# Varying a minibinder against archaeal Alba

The target is the DNA/RNA-binding protein Alba, from Archaea.

Target sequence: MSKTLPETEIDDGFEDEEPAPNIVRIGKKPTMNYVVACVTLFNTGVPDVMVRARGQSINKAVETVEMLRRAFFKNVQIHLVNIGTEEVQREDGSIASLSTIEITLGN

Starting binder: SSNMTPEEILAEMEKIQKKKNVLRQQMIKPYLIQQNQDLGDEEDKEKSAEIERLGAQTIKLSDEWDKLERQLQ

Computed backbone of the complex, before any changes:
């Protein structure tokens, strides 16, 4: 499905990735939205939730995890932090390299 | 000032936990609306603002919990 995005910048969201039930992909919304996404997933009974971000959203991923601890789950565990790089095609066809982070949480 | 007994501190902490549980439930509804309905930009921002406001209240309650917990130690 199409979405309207600013056309002059890299979209560091995950418009090109398939949905996955345990993954919270950090985008442009305020941090607390992603915190509630994690809470909602844990409320379904999944043992782990992965917070995934790239580019400018990486700071927000860290904020999401810390705010989750402060607001809801003081004892949530960080099981794994995976960092990497992805190549993403810009709308003009050029390629950008974006740093990535995946933070796997257990409750 | 309050010179609370340990029993009074624990009772206040229990009230805080109940308030946090209510706020958690209150944040879930606007979040699910954003996920399950096609909202316009303004309405989506209104739901996000509601979630942020409730989240800020929850953080204040967590800070109060921490202060009370220190009084027990």
């Amino acid at each position: 499905m199409s979405k309207t995005l600013p056309e002059t910048e890299i979209d560091d969201g995950f418009e090109d990735e398939e949905p996955a039930p345990n993954i919270v992909r950090i985008g442009k919304k305020p941090t607390m939205n992603y915190v509630v996404a994690c809470v909602t997933l844990f409320n379904t009974g999944v043992p782990d939730v992965m917070v995934r971000a790239r580019g400018q959203s990486i700071n927000k991923a860290v904020e999401t995890v810390e705010m989750l601890r402060r607001a809801f789950f003081k004892n949530v565990q960080i099981h794994l932090v995976n960092i990497g790089t992805e190549e993403v095609q810009r709308e003009d066809g050029s390629i950008a390299s974006l740093s990535t982070i995946e933070i796997t949480l257990g409750n | 000032s309050s010179n609370m007994t340990p029993e009074e501190i624990l009772a206040e902490m229990e009230k805080i936990q109940k308030k946090k549980n209510v706020l958690r439930q209150q944040m879930i509804k606007p979040y699910l609306i954003q996920q399950n309905q096609d909202l316009g930009d303004e309405e989506d921002k209104e739901k996000s603002a509601e979630i942020e406001r409730l989240g800020a209240q929850t953080i204040k309650l967590s800070d109060e919990w921490d202060k009370l917990e220190r009084q027990l130690q």

Every structure and outcome here is a computed prediction, and none rests on a binding measurement.

## 1. S48D and D63E

On binder helix 2, S48 rests against target P30 and hydrogen-bonds to N33, while D63 forms a salt bridge with target R70.

The variant outperforms the starting design in silico and becomes the template. D48 keeps the serine's contacts and adds a salt bridge to target K29, whereas E63 finds no steady partner. The new charge pair is the likelier source of the gain, though neither swap is tested alone.

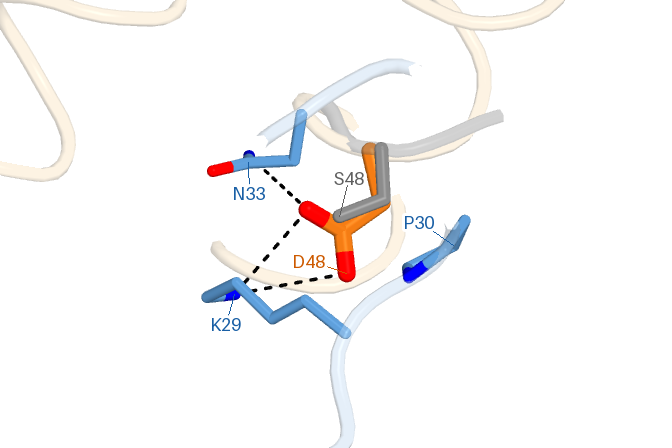
S48D beside target K29, P30 and N33, with the old side chain gray, the new one orange and target residues blue. These views use one predicted model apiece and draw its polar contacts as dashes; the text goes by what most predictions agree on, which may be fewer bonds.

## 2. I28H and I51N

Binder I28, on helix 1, grazes target V36, T40 and N43. I51, on helix 2, lies against target M32.

The modelled interaction gets weaker, so the template stays. The binder shifts: H28 makes only glancing contact, N51 meets target V36, and binder Y31 loses its packing on V36, A37 and T40. Polar replacements probably suit this largely nonpolar surface less well.

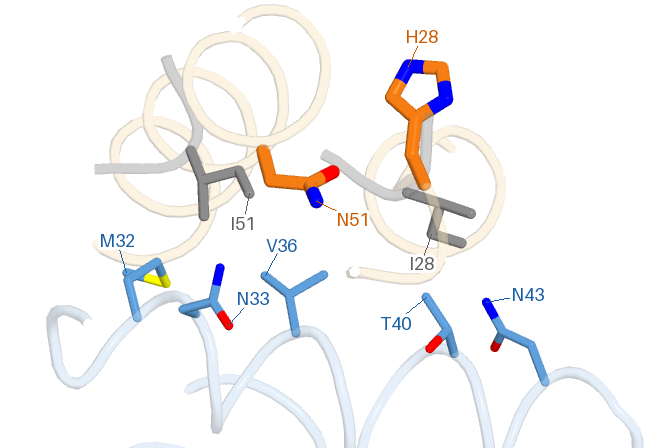
I51N and I28H with target M32, N33, V36, T40 and N43.

## 3. Y31F and I59Q

Binder Y31, on helix 1, covers target N33, V36, A37 and T40. I59, on helix 2, touches target M67.

This pair comes out behind in the prediction and is dropped. F31 and Q59 keep the same partners, so the contacts do not explain the loss.

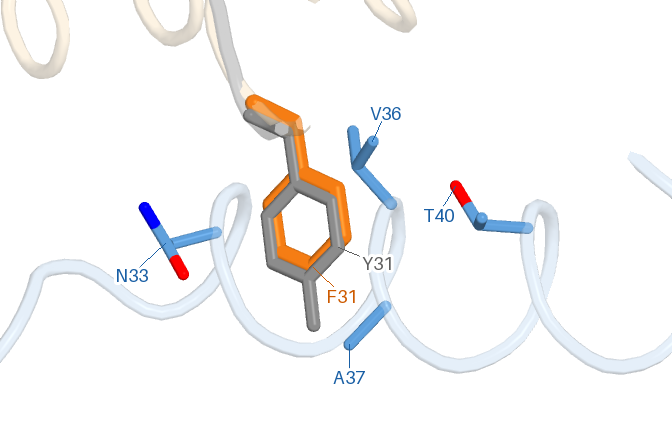
Y31F against target N33, V36, A37 and T40.

## 4. L32E and Q34M

Both positions are on binder helix 1, where L32 brushes target T40 and Q34 hydrogen-bonds to target N33.

The swaps are predicted to be very harmful and are discarded. Methionine cannot replace the amide's hydrogen bond and only skims target K29 and N33. E32 brings a charge near T40 without gaining a partner. Either change could be responsible.

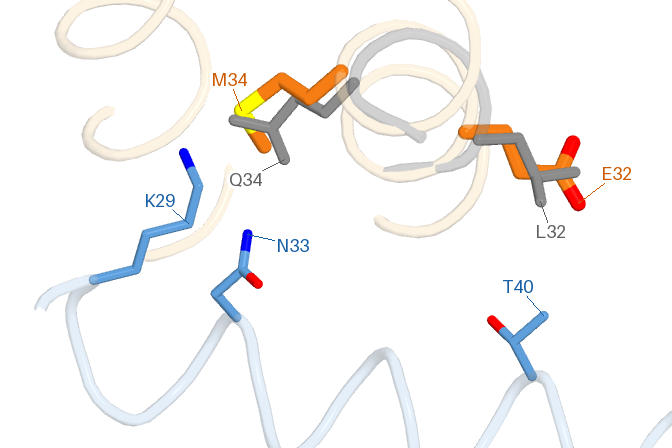
Q34M and L32E near target K29, N33 and T40.

## 5. Y31F, Q34A, D44A and E52A

Binder Y31 covers the target patch around V36, and Q34 bonds to N33. On helix 2, D44 pairs with target K29 and E52 leans on target P30.

The variant underperforms by a wide margin in silico, leaving the template unchanged. F31 retains most of its packing, but the alanines give up the N33 bond, the salt bridge and the P30 contact. A backbone hydrogen bond from A34 to target K29 appears insufficient to replace them.

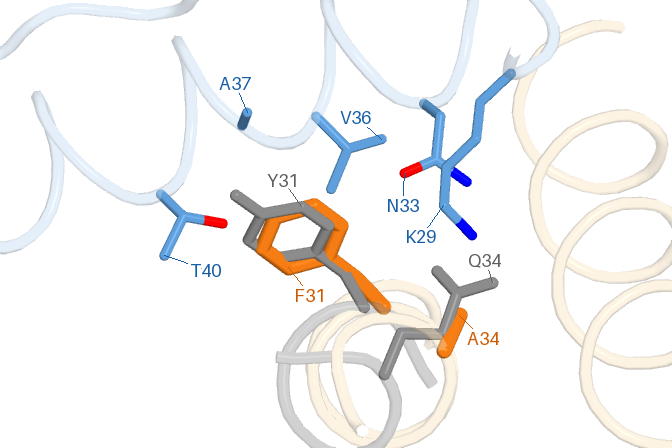
Y31F and Q34A with target K29, N33, V36, A37 and T40.

## 6. K20R and D48E

Binder K20 hydrogen-bonds to the backbone of target A71. D48 engages target K29, P30 and N33.

The prediction is essentially unchanged, and the swaps are not kept. R20 merely grazes A71, while E48 loses the N33 bond but holds on to K29 and P30. Keeping the charge at 48 may matter more than the exact side-chain length.

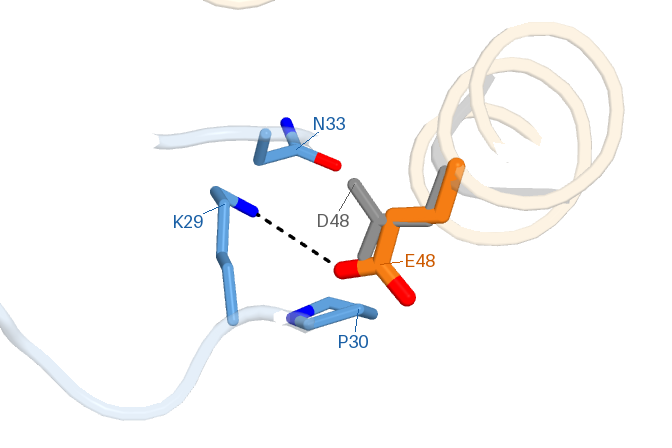
D48E beside target K29, P30 and N33.

## 7. P30I and E42K

Neither the binder's own P30, in helix 1, nor its E42, in helix 2, has a steady target contact.

The modelled interaction gets stronger, and this variant becomes the template. The new residues also lack steady contacts, but binder I28 now packs against target V39 and E69 pairs with target K74. The effect is probably indirect: replacing proline, which lacks a backbone NH, may steady helix 1, though the charge reversal could also contribute.

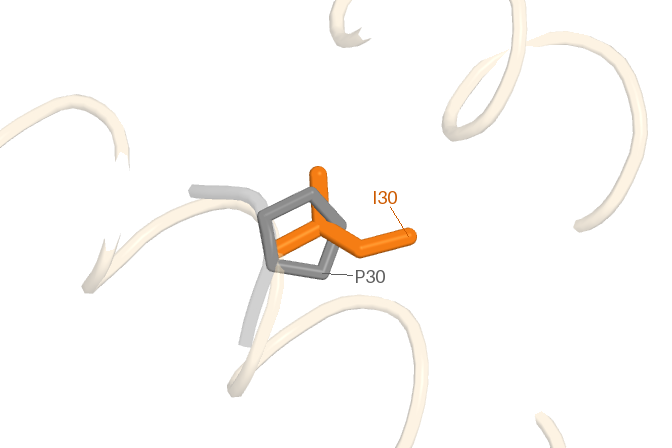
P30I on the binder, with no target residue close enough to be drawn.

## 8. M27I and D48W

Binder M27, on helix 1, sits against target V36 and F72. D48 has its salt bridge to target K29, its P30 contact and its N33 bond.

The variant falls far behind in the prediction and is set aside. I27 keeps both partners, but W48 only rests on N33, and binder Q34 loses its bond there too. A bulky, uncharged ring likely disrupts this polar cluster, although the branched isoleucine may share the blame.

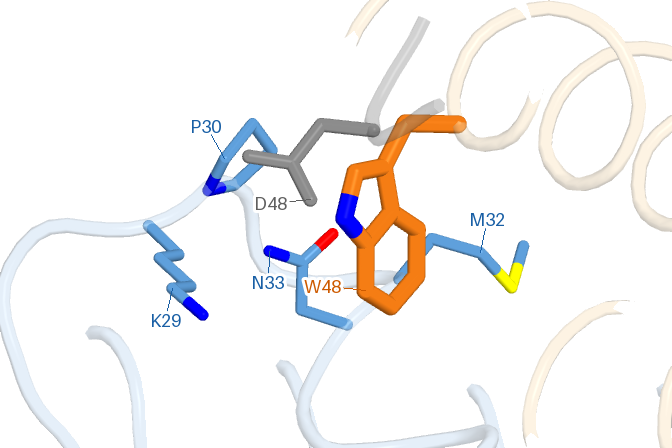
D48W with target K29, P30, M32 and N33.

## 9. R24L, D44L, T58I and S62R

Binder R24, on helix 1, lies on target V39 and F72, and D44 pairs with K29. Along helix 2, T58 touches target A71 and F72, while S62 grazes R70 and A71.

Together the swaps are expected to hurt, and none is retained. L24 keeps its partners and I58 keeps only F72. Both binder salt bridges to K29 vanish, as does one that E63 makes to R70 in this template. R62 also brings a positive charge close to target K74, so poorer charge matching is a plausible cause.

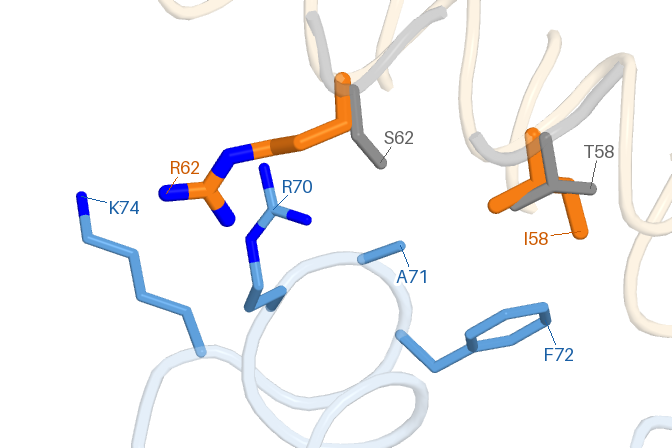
S62R and T58I near target R70, A71, F72 and K74.

## 10. L32N, Q34E, E52K and S62E

Binder L32 and S62 lightly touch the target, at T40 and at R70 and A71 respectively. Q34 bonds to target N33, and E52 rests on target P30.

The modelled interaction gets much weaker, so the template stands. E34 and E62 form salt bridges to target K29 and K74, but binder D44 and E69 lose theirs to the same lysines. N32 and K52 make only slight contact. The added acids seem to displace existing partners, while the N33 bond and P30 packing are lost.

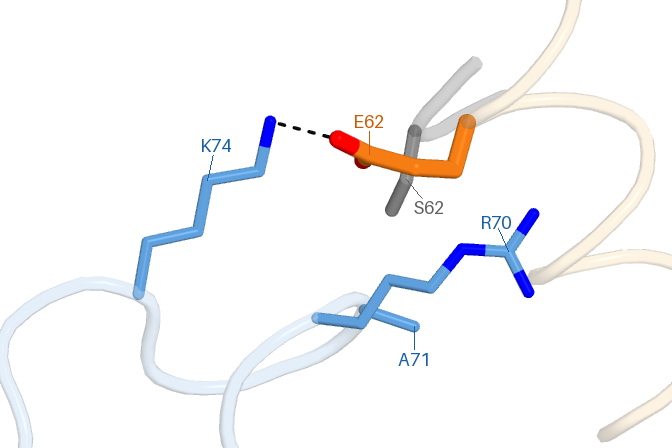
S62E beside target R70, A71 and K74.

## 11. T58P and E69D

Binder T58 contacts target A71 and F72. E69, near the end of helix 2, pairs with target K74.

These swaps are predicted to be harmless but bring no gain, and are not adopted. P58 keeps both contacts, despite proline's usual poor fit in helices. The shorter D69 loses the salt bridge, which suggests that this peripheral pair is dispensable.

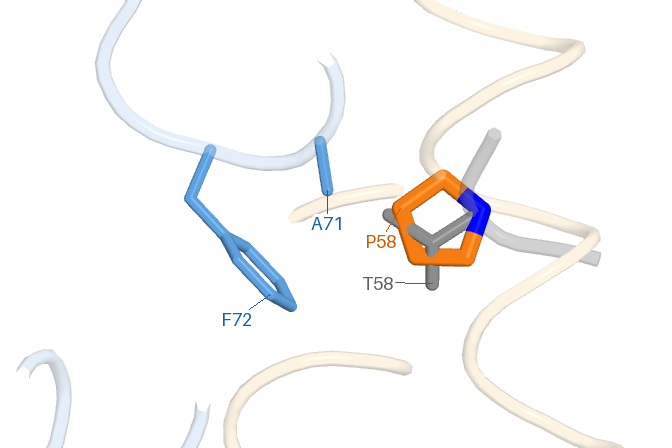
T58P against target A71 and F72.

## 12. E52S and W65Q

On binder helix 2, E52 leans on target P30 and W65 just reaches target K74.

The variant performs about as well as the template in silico and does not replace it. S52 skims target P30 and M32, and Q65 has no steady contact. Neither large side chain seems essential.

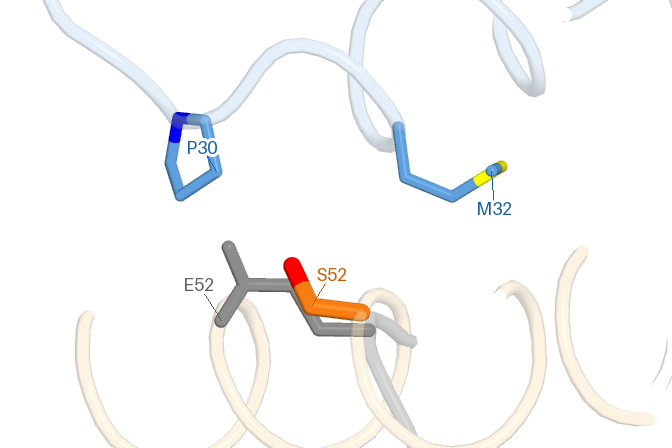
E52S near target P30 and M32.

## 13. Y31N, D44Y, D48N and E69L

Binder Y31 spans target N33, V36, A37 and T40. D44 and D48 both pair with target K29, and E69 with K74.

This set underperforms in silico and is dropped. N31 touches V36 and bonds to T40 but covers less surface. Y44 and N48 hydrogen-bond to target K29 and N33 respectively, and L69 has no steady partner. Neutral hydrogen bonds may be poor substitutes for the salt bridges to K29, and losing the ring at 31 could add to the cost.

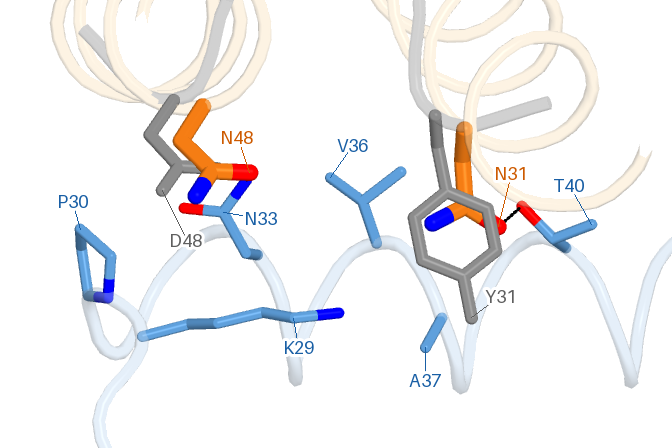
Y31N and D48N with target K29, P30, N33, V36, A37 and T40.

## 14. Y31F and I59K

Binder Y31 again starts on the target patch from N33 to T40, with I59 against target M67.

The prediction comes out level, and the template is kept. F31 still covers V36, A37 and T40, while K59 lies along target M32 and M67. The tyrosine hydroxyl therefore looks unnecessary. This casts suspicion on I59Q in variant 3, although that variant had a different template.

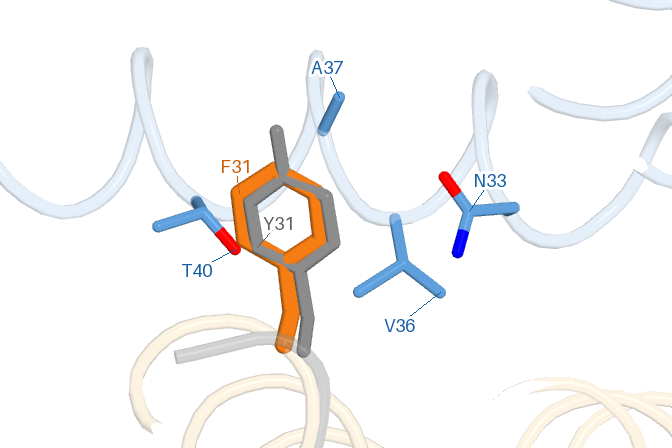
Y31F beside target N33, V36, A37 and T40.

## 15. Y31H and W65Q

Binder Y31 packs across target N33, V36, A37 and T40, while W65 brushes target K74.

The pair is expected neither to help nor to hurt, and is not carried forward. H31 keeps all but the N33 contact, suggesting that another flat ring can serve here, and Q65 has no steady partner. Binder Q34 loses its N33 bond without a net penalty, so that bond alone may not explain the earlier losses involving position 34.

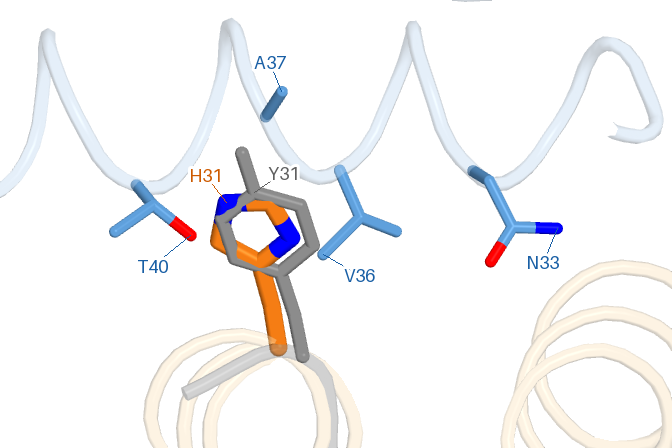
Y31H against target N33, V36, A37 and T40.

## 16. R24M, Q26M, M27L and I59L

On binder helix 1, R24 touches target V39 and F72, Q26 has no steady contact, and M27 meets V36 and F72. I59 rests on target M67.

The variant comes out ahead in the prediction and becomes the template. M24 keeps the arginine's partners and also reaches target F73. L27 preserves the packing at its position, M26 has no steady partner, and L59 settles on target R70 and A71. A flexible, uncharged methionine plausibly suits the phenylalanine patch, but no swap can be credited individually.

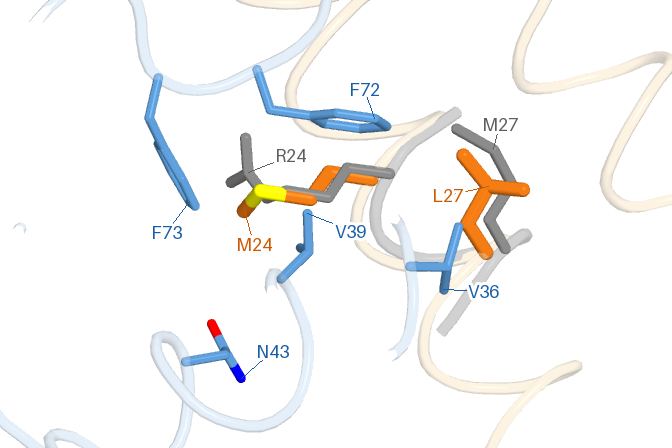
R24M and M27L with target V36, V39, N43, F72 and F73.

## The resulting design

Variant 16 is the best overall, combining the swaps from variants 1, 7 and 16. It far outperforms the starting binder in silico, with a confidently predicted interface.

Final sequence: SSNMTPEEILAEMEKIQKKKNVLMQMLIKIYLIQQNQDLGDKEDKEKDAEIERLGAQTLKLSEEWDKLERQLQ

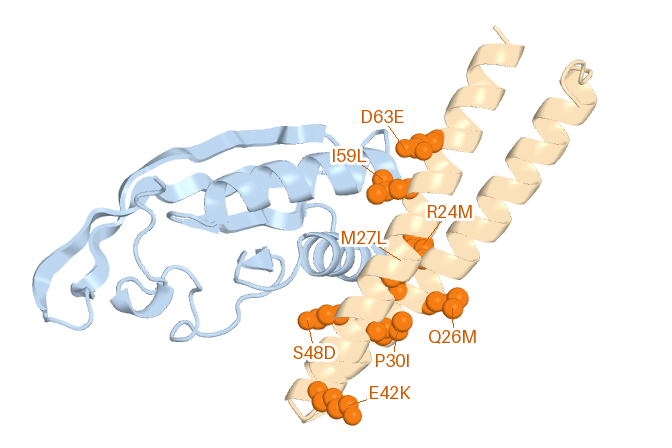
The final complex, with the target pale blue, the binder pale orange and side chains that differ from the start shown as orange spheres.

## What Alba wants from a binder

The predictions favor nonpolar packing over target V36, A37, V39, T40, F72 and F73. Binder M24, L27, I28 and L32 supply it, along with a ring at 31, where tyrosine, phenylalanine and histidine can all serve. Binder I51 covers target M32, and T58 and L59 pack around A71.

Beside this surface, target K29 and N33 favor polar partners: acids at binder positions 44 and 48, and glutamine at 34. Every variant that removes either acidic charge or replaces Q34 fares worse, though always with other swaps present. At the other end, binder S62 bonds to the backbone of target R70 and A71, and D66 pairs with K74. Binder positions 52, 65 and 69 appear more forgiving.

The predictions argue against a bulky ring at binder position 48, polar replacements at 28, 32 and 51, a positive charge facing target K74, and extra acids that displace existing salt bridges. They may also favor a binder helix 1 without proline at 30. Since all the swaps come in groups, each of these preferences remains an inference.